# Changing a minibinder against a Sulfobacillus MarR-type protein

The target, an HTH marR-type domain-containing protein from Sulfobacillus: MYILSYLLNQDVNLLSWEDQIDEQLFTIMDFLKPRNLSLPISLPHLAMLRWLYRNPVLSISMAAAYSEVSQPAMTQTAQKLEREGWIIRHRDENDQRVVWISLTAEGRKHVERVEAMQHERLRQLIENLSAEDKETLAQILAKIQQNVRQTL

The starting binder, 88 residues long: MSYVEFVEDQVDQLDQFSRYAIDQKDEELMNLYRSAANQAQAKLEDDLADLEASEDGNPEVIEKMRELLEELEEDMAEFEEAYEELMQ

Here is the predicted structure of the unmutated complex.
Amino acid sequence: MYILSYLLNQDVNLLSWEDQIDEQLFTIMDFLKPRNLSLPISLPHLAMLRWLYRNPVLSISMAAAYSEVSQPAMTQTAQKLEREGWIIRHRDENDQRVVWISLTAEGRKHVERVEAMQHERLRQLIENLSAEDKETLAQILAKIQQNVRQTL
Amino acid sequence: MSYVEFVEDQVDQLDQFSRYAIDQKDEELMNLYRSAANQAQAKLEDDLADLEASEDGNPEVIEKMRELLEELEEDMAEFEEAYEELMQ
Repeated sequence: MYILSYLLNQDVNLLSWEDQIDEQLFTIMDFLKPRNLSLPISLPHLAMLRWLYRNPVLSISMAAAYSEVSQPAMTQTAQKLEREGWIIRHRDENDQRVVWISLTAEGRKHVERVEAMQHERLRQLIENLSAEDKETLAQILAKIQQNVRQTL
Repeated sequence: MSYVEFVEDQVDQLDQFSRYAIDQKDEELMNLYRSAANQAQAKLEDDLADLEASEDGNPEVIEKMRELLEELEEDMAEFEEAYEELMQ
């Protein structure tokens, strides 16, 4: 989209559905993003904890692949989170290339707090929608989720 | 990474971790495996049920997901057999 057409805002019919939905999702996801955390970690570190919340044990290599970072970078992240007491690292003595990570009870508490904050922000966004609109939204989102699951 | 590739990697990693937990003879690691495997099984069952209920369900994805769920369940049974042998 050219900046001139944006500034003039004269013909919204030139926007594809993909462009409109992309803008809408960006705004919504930015609002839902964790903010005002009293945690001494960055958003990438928090993302790793949230992956572990959904996958109670991961290898460092898998965590790196999921986060699209190098294994040395993931190792540094894991070391920091271990020092903070939020994850445990388990080194395989027979295969030193494999390091397993899991959440501590404290790490789990922090993730749960973040998840609850996002859930409340989502509730605020949709609370003035009718029950019918909420149901329709859920049905549409479910169809889109199924499309994600249909790829090999 | 596709959704099916993600699930396949998860199943493979859980099997690898199960063997590590048994090898360490560590009850806490074995319980971590049980928790992770049960959680993965429940999610796979839900996802598969959703795909099977869909009019647009891709038969190749459904069949692969069935295979992965069976693989996970077999791995879980093998873990419990190994655990029983350790406790003898």

The binding site spanned three parts of the target. One ran from W51 to Y66, with a loop containing P56 and V57 between helical segments. Another comprised strand residues H90, W100 and S102 and the loop around D92. The third was the end of the chain, from Q146 to L152.

Every structure and outcome here was computed from models of the complex, and none was measured. Each design was made from the best one so far, called the incumbent, and compared with it. Changed positions always belong to the binder.

## Design 1: Q10->Y

Q10, in the binder's first helix, donated or accepted a hydrogen bond at target N55. Changing it to tyrosine was predicted to strengthen binding, and this design became the incumbent. Y10 lay against target N55, L58 and M62 and hydrogen-bonded to the backbone of V57. Tyrosine probably suited this spot because its ring could cover nonpolar side chains while its hydroxyl reached a polar partner.

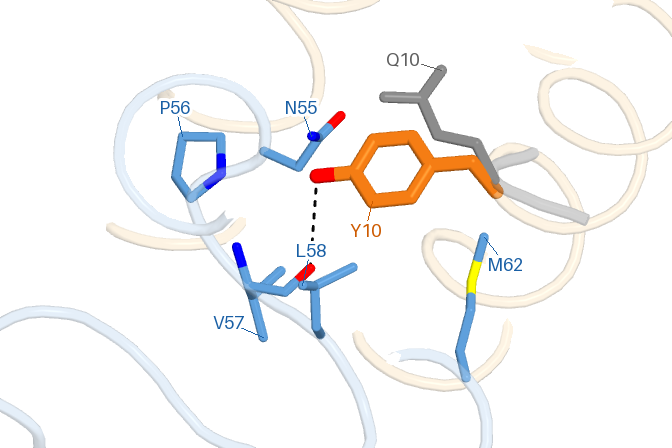
Q10->Y among target N55, P56, V57, L58 and M62, with the old side chain gray, the new one orange and target residues blue. These views use one predicted model apiece and draw its polar contacts as dashes; some don't hold up in repeat predictions, and the text doesn't count them.

## Design 2: Q24->Y and D50->L

Q24 in the first helix hydrogen-bonded to target E93, and D50 in the second formed a salt bridge with target R149. The design ranked about level with the incumbent and was not kept. Y24 rested on E93, while L50 only grazed target Q146. Neither polar interaction seemed essential, perhaps because water competes well for such groups.

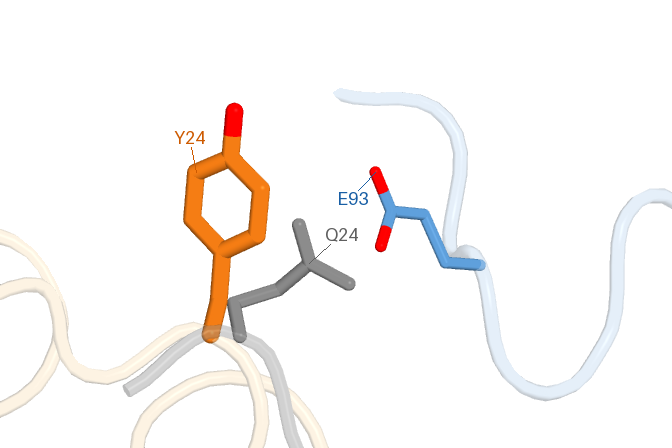
Q24->Y beside target E93.

## Design 3: F17->D and D56->M

F17, in the first helix, sat against target V57 and W100, and the backbone of loop residue D56 hydrogen-bonded to target Q150. Predicted affinity was far lower, and the model could not place the binder reliably. A carboxylate would be a poor match for the nonpolar surface under F17, though the loop change may also have contributed.

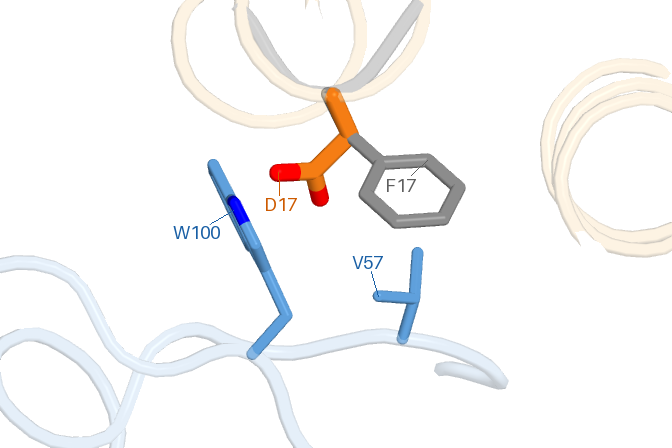
F17->D near target V57 and W100, with the variant laid onto the incumbent's pose.

## Design 4: S2->G and Q13->S

S2, at the binder's N-terminus, touched target T151 and L152. Q13, in the first helix, hydrogen-bonded to target S59 and lay against M62 and W100. Together the changes left predicted binding about the same, so the incumbent stayed. Both smaller residues kept only faint contact, but the backbone of binder Y3 and V4 gained hydrogen bonds with target T151, which may have offset the loss.

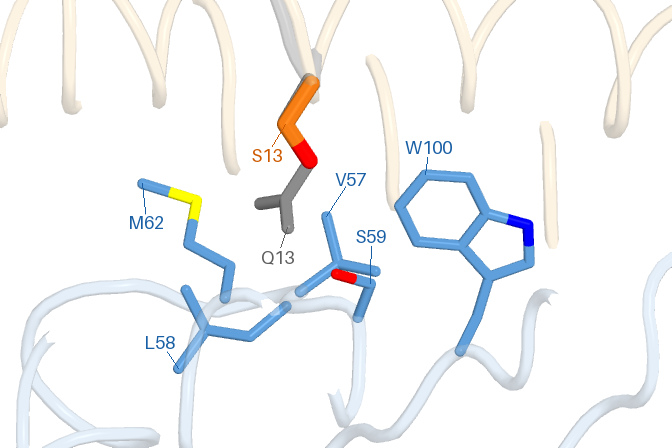
Q13->S with target V57, L58, S59, M62 and W100.

## Design 5: Q13->E and Q16->S

Q13 bridged target S59, M62 and W100, and Q16, a helical turn away, also touched W100. This pair was expected neither to help nor to hurt, and was dropped. E13 still hydrogen-bonded to S59 and met M62 and W100, and S16 still reached W100. Glutamate has nearly the shape of glutamine, which probably let it fill the same role.

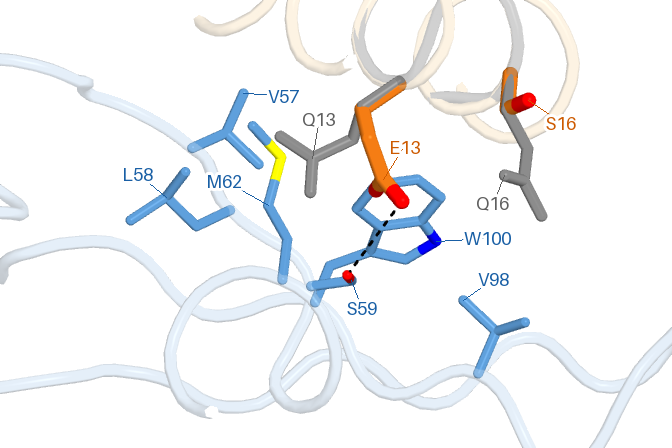
Q13->E and Q16->S with target V57, L58, S59, M62, V98 and W100.

## Design 6: L32->M

L32, in the second helix, nestled against target P56, V57 and S102. With methionine there, the design ranked lower. M32 retained only the contact with V57, suggesting that a flexible, unbranched chain fitted this surface less well than leucine, although both are hydrophobic.

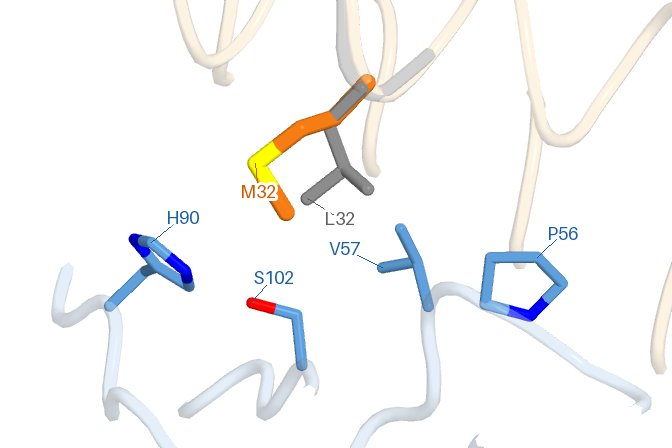
L32->M with target P56, V57, H90 and S102.

## Design 7: F17->E and L29->K

F17 covered target V57 and W100, while L29 in the second helix leaned on target H90. The pair was computed to be strongly unfavorable, and no trustworthy binding arrangement emerged. Both changes put a charge where a hydrophobic side chain had met the target. The cost of shedding water from those charges is a likely cause, but their shares could not be separated.

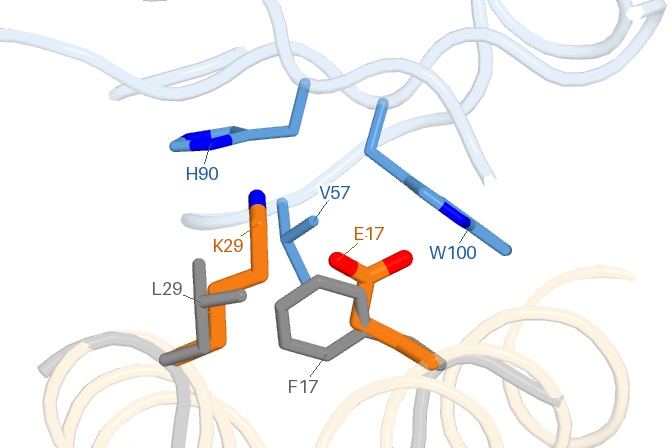
F17->E and L29->K near target V57, H90 and W100, with the variant laid onto the incumbent's pose.

## Design 8: V61->I

V61, in the third helix, contacted target Q150 and L152. Isoleucine made little difference to predicted affinity, and valine was retained. I61 met the same residues, so the extra carbon apparently fitted without adding anything useful.

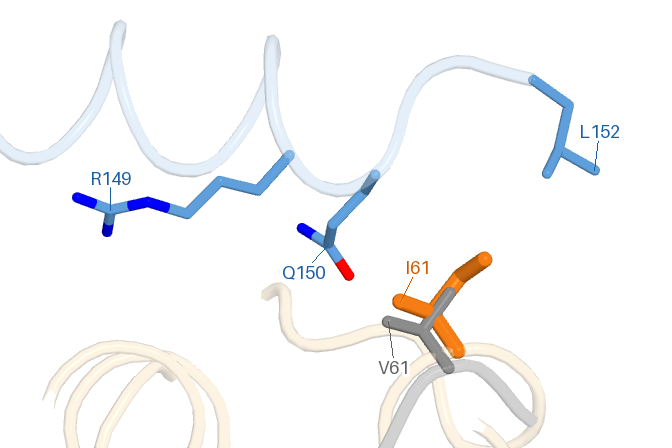
V61->I beside target R149, Q150 and L152.

## Design 9: F17->Y and A36->L

F17 lay on target V57 and W100, and A36 in the second helix touched target P56. These changes were predicted to weaken binding greatly, leaving the binder's position uncertain. Both added bulk around the same target loop. The tyrosine hydroxyl may have lacked room or a partner, or leucine may have crowded P56.

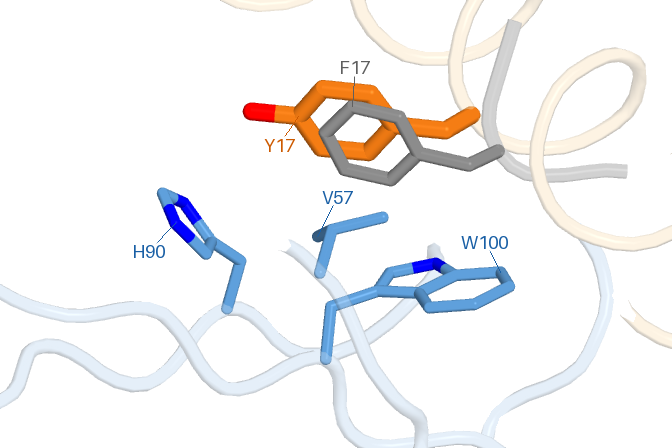
F17->Y with target V57, H90 and W100.

## Design 10: L32->F

Here the leucine against target P56, V57 and S102 became phenylalanine. The design ranked far below the incumbent. F32 still touched all the same residues, so the contacts alone did not explain the size of the drop. The rigid, larger ring may have fitted poorly in a space suited to leucine.

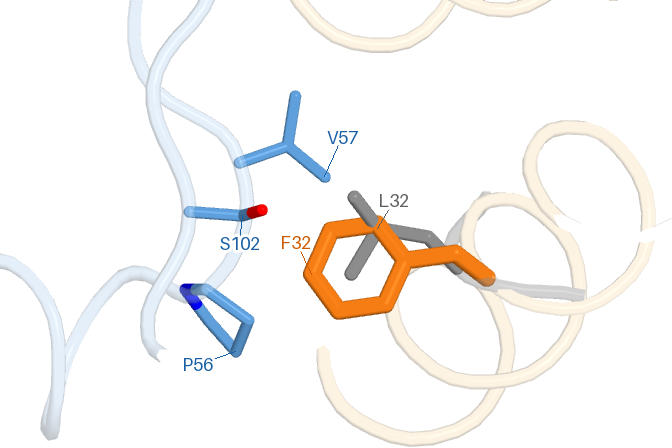
L32->F against target P56, V57 and S102.

## Design 11: Y10->W and S54->N

Y10 contacted target N55, L58, M62 and the V57 backbone, whereas loop residue S54 only brushed target Q150. The combination was expected to hurt binding. Binder N54 gained a hydrogen bond to target Q146. W10 hydrogen-bonded to N55 and rested on it, but lost tyrosine's other partners. That loss was the likelier cause, suggesting that the position needed tyrosine's shape and hydroxyl as well as an aromatic ring.

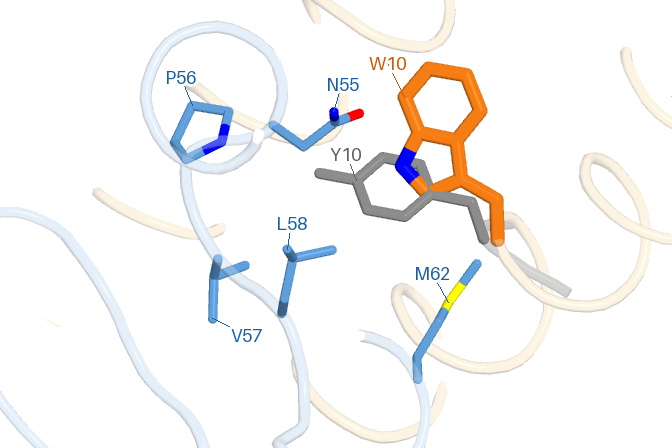
Y10->W with target N55, P56, V57, L58 and M62.

## Design 12: A42->K and D50->A

In the second helix, A42 had no lasting contact with the target, and D50 paired with target R149. The computed result was essentially unchanged, and neither change was kept. K42 did not engage the target either. A50 gave up the salt bridge while its backbone hydrogen-bonded to target Q146, again suggesting that the charge pair was dispensable.

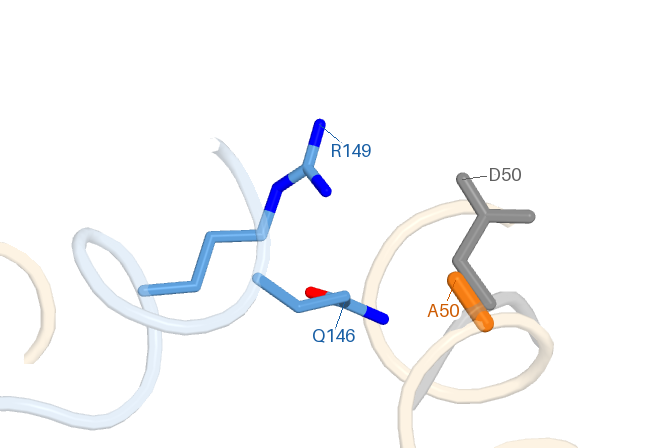
D50->A near target Q146 and R149.

## Design 13: F6->P and D50->K

F6, early in the first helix, lay against target W51, M62 and Y66, and D50 had its salt bridge to target R149. The design ranked alongside the incumbent without replacing it. P6 hardly reached Y66, and K50 put a positive charge near R149 while its backbone bonded to Q146. New hydrogen bonds from the binder's N-terminus to target T151 and L152 may have compensated for these apparent losses.

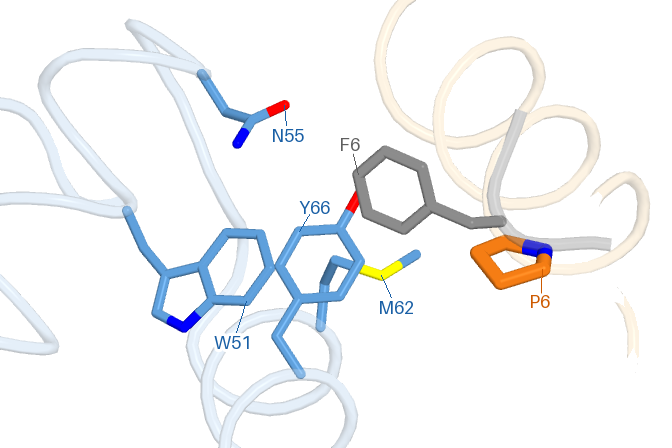
F6->P with target W51, N55, M62 and Y66.

## Design 14: S2->G and Y20->S

S2 touched target T151 and L152, and Y20 in the first helix spread across target H90, D92 and W100. Predicted affinity was higher, and both changes entered the incumbent. S20 stayed against D92 and hydrogen-bonded to the backbone of target E93. G2 made little contact itself, but binder Y3 and V4 formed backbone hydrogen bonds with T151, as in design 4. A small polar residue may have suited the acidic loop, and glycine may have freed the terminus, but neither change was tested alone.

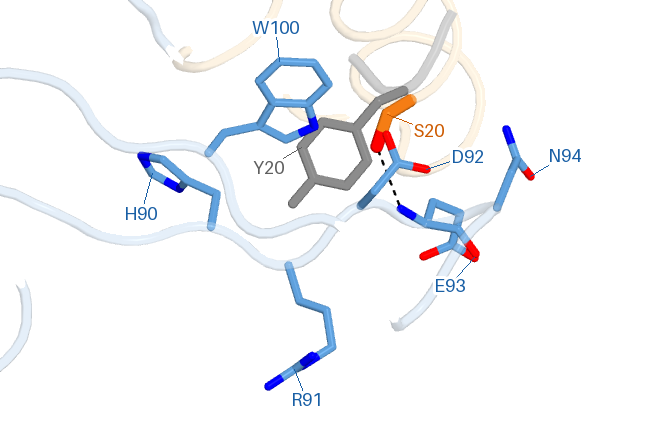
Y20->S with target H90, R91, D92, E93, N94 and W100.

## Design 15: Q16->H and D23->S

Along the first helix, Q16 touched target W100 and D23 hydrogen-bonded to target N94. The pair was computed to be neutral and was set aside. H16 kept the W100 contact and added a hydrogen bond to target D92, and S23 still bonded to N94. Binder S20 switched its hydrogen bond from E93 to D92, so this polar network seemed to rearrange without net gain.

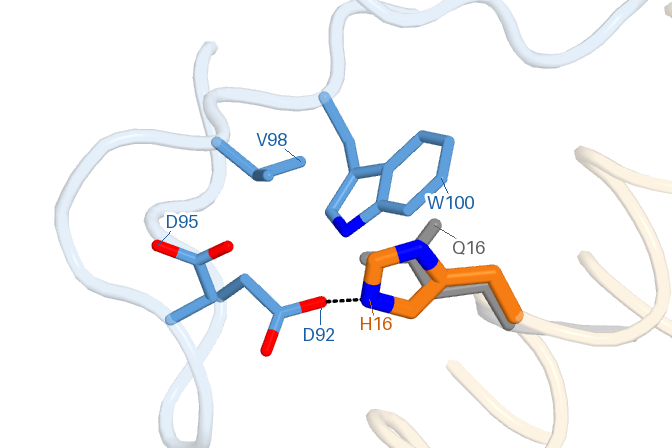
Q16->H with target D92, D95, V98 and W100.

## Design 16: F17->I and Q24->Y

F17 rested on target V57 and W100, and Q24 now simply touched target E93. The changes were predicted to weaken binding, though both new residues kept those partners. Since Q24->Y had been tolerated in design 2, isoleucine was the likelier cause. It preserved hydrophobicity but probably could not match a flat ring against W100.

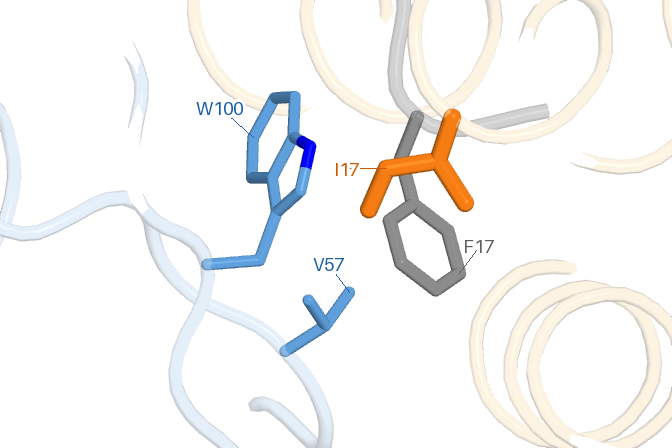
F17->I against target V57 and W100.

## Design 17: E5->T and L32->Q

E5, in the first helix, made only glancing contact with target Y66 and L152, while L32 sat on target V57 and S102. This design ranked lower. T5 hydrogen-bonded to the L152 backbone, and Q32 touched V57 and hydrogen-bonded to S102. Given the other results at position 32, the new bonds probably failed to repay the loss of leucine's fit, although T5 could not be excluded as a cause.

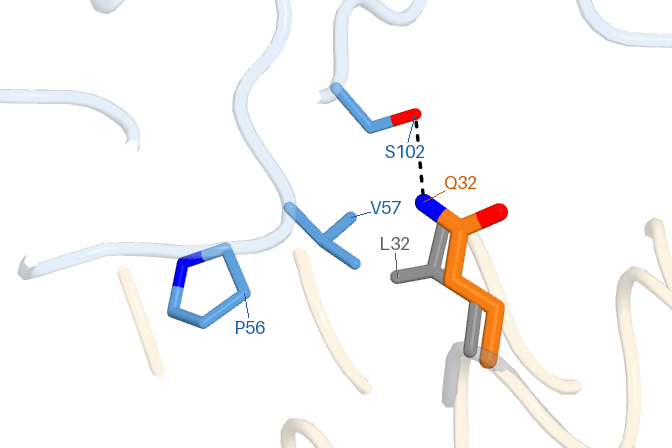
L32->Q with target P56, V57 and S102.

## Design 18: E5->Q and Q24->S

E5 skimmed target Y66 and L152, and Q24 lay against target E93. The pair was expected to help, and the design became the incumbent. The backbone of Q5 hydrogen-bonded to Y66, while S24 remained against E93. Removing a charge may have let the start of the helix settle closer to the target, but the contacts changed little and neither change could be credited alone.

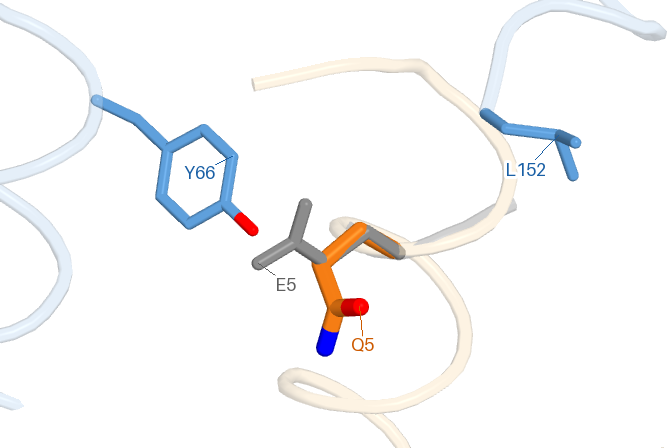
E5->Q near target Y66 and L152.

## Design 19: Q13->S

Q13 hydrogen-bonded to target S59 and the V57 backbone, and touched L58, M62 and W100. With serine, predicted affinity held about steady, and glutamine was retained. S13 contacted only W100. In line with design 4, this suggested that a well-connected residue can still contribute little, perhaps because its hydrogen bonds merely replace ones to water.

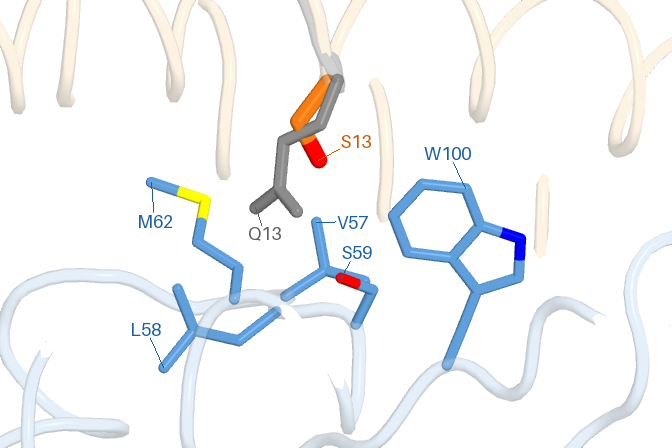
Q13->S beside target V57, L58, S59, M62 and W100.

## What this target wants from a binder

Design 18 was the best overall. It carried S2->G, E5->Q, Q10->Y, Y20->S and Q24->S, ranked far above the start, and had a confidently modelled interface.

Its sequence: MGYVQFVEDYVDQLDQFSRSAIDSKDEELMNLYRSAANQAQAKLEDDLADLEASEDGNPEVIEKMRELLEELEEDMAEFEEAYEELMQ

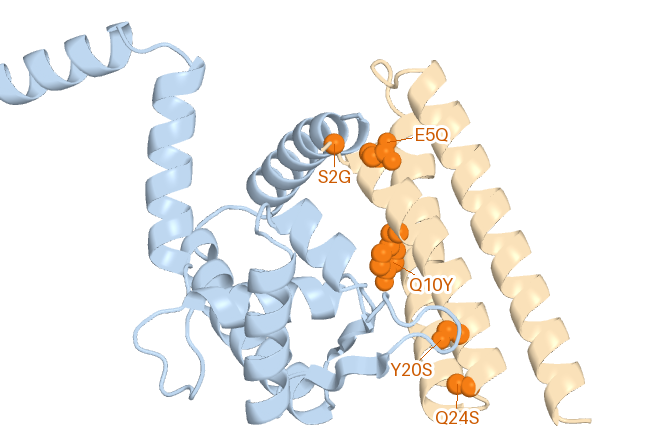
The whole final complex, with the target pale blue, the binder pale orange and side chains that differ from the start as orange spheres.

The predictions favored a closely fitted hydrophobic core around the target's P56–V57 loop and W100. Binder position 10 did best with tyrosine, covering target L58 and M62 and bonding to the V57 backbone. Position 32 preferred leucine to both methionine and phenylalanine. Position 17 appeared to need phenylalanine: every design replacing it ranked lower, though each carried a second change. Binder L29 and A36 are prudently kept, on weaker evidence, since they changed only alongside F17.

At the edges, the predictions favored serines at binder positions 20 and 24 by the target's D92–N94 loop, with glycine at 2 and glutamine at 5 near the target's C-terminus and Y66. These gains came in pairs. Positions 13, 16, 23, 50 and 61 tolerated the changes tried, as did position 6 in one paired design, and the D50 salt bridge to target R149 appeared optional.

The models argued against putting charge or extra bulk into the core, and against giving up its nonpolar fit for an additional hydrogen bond.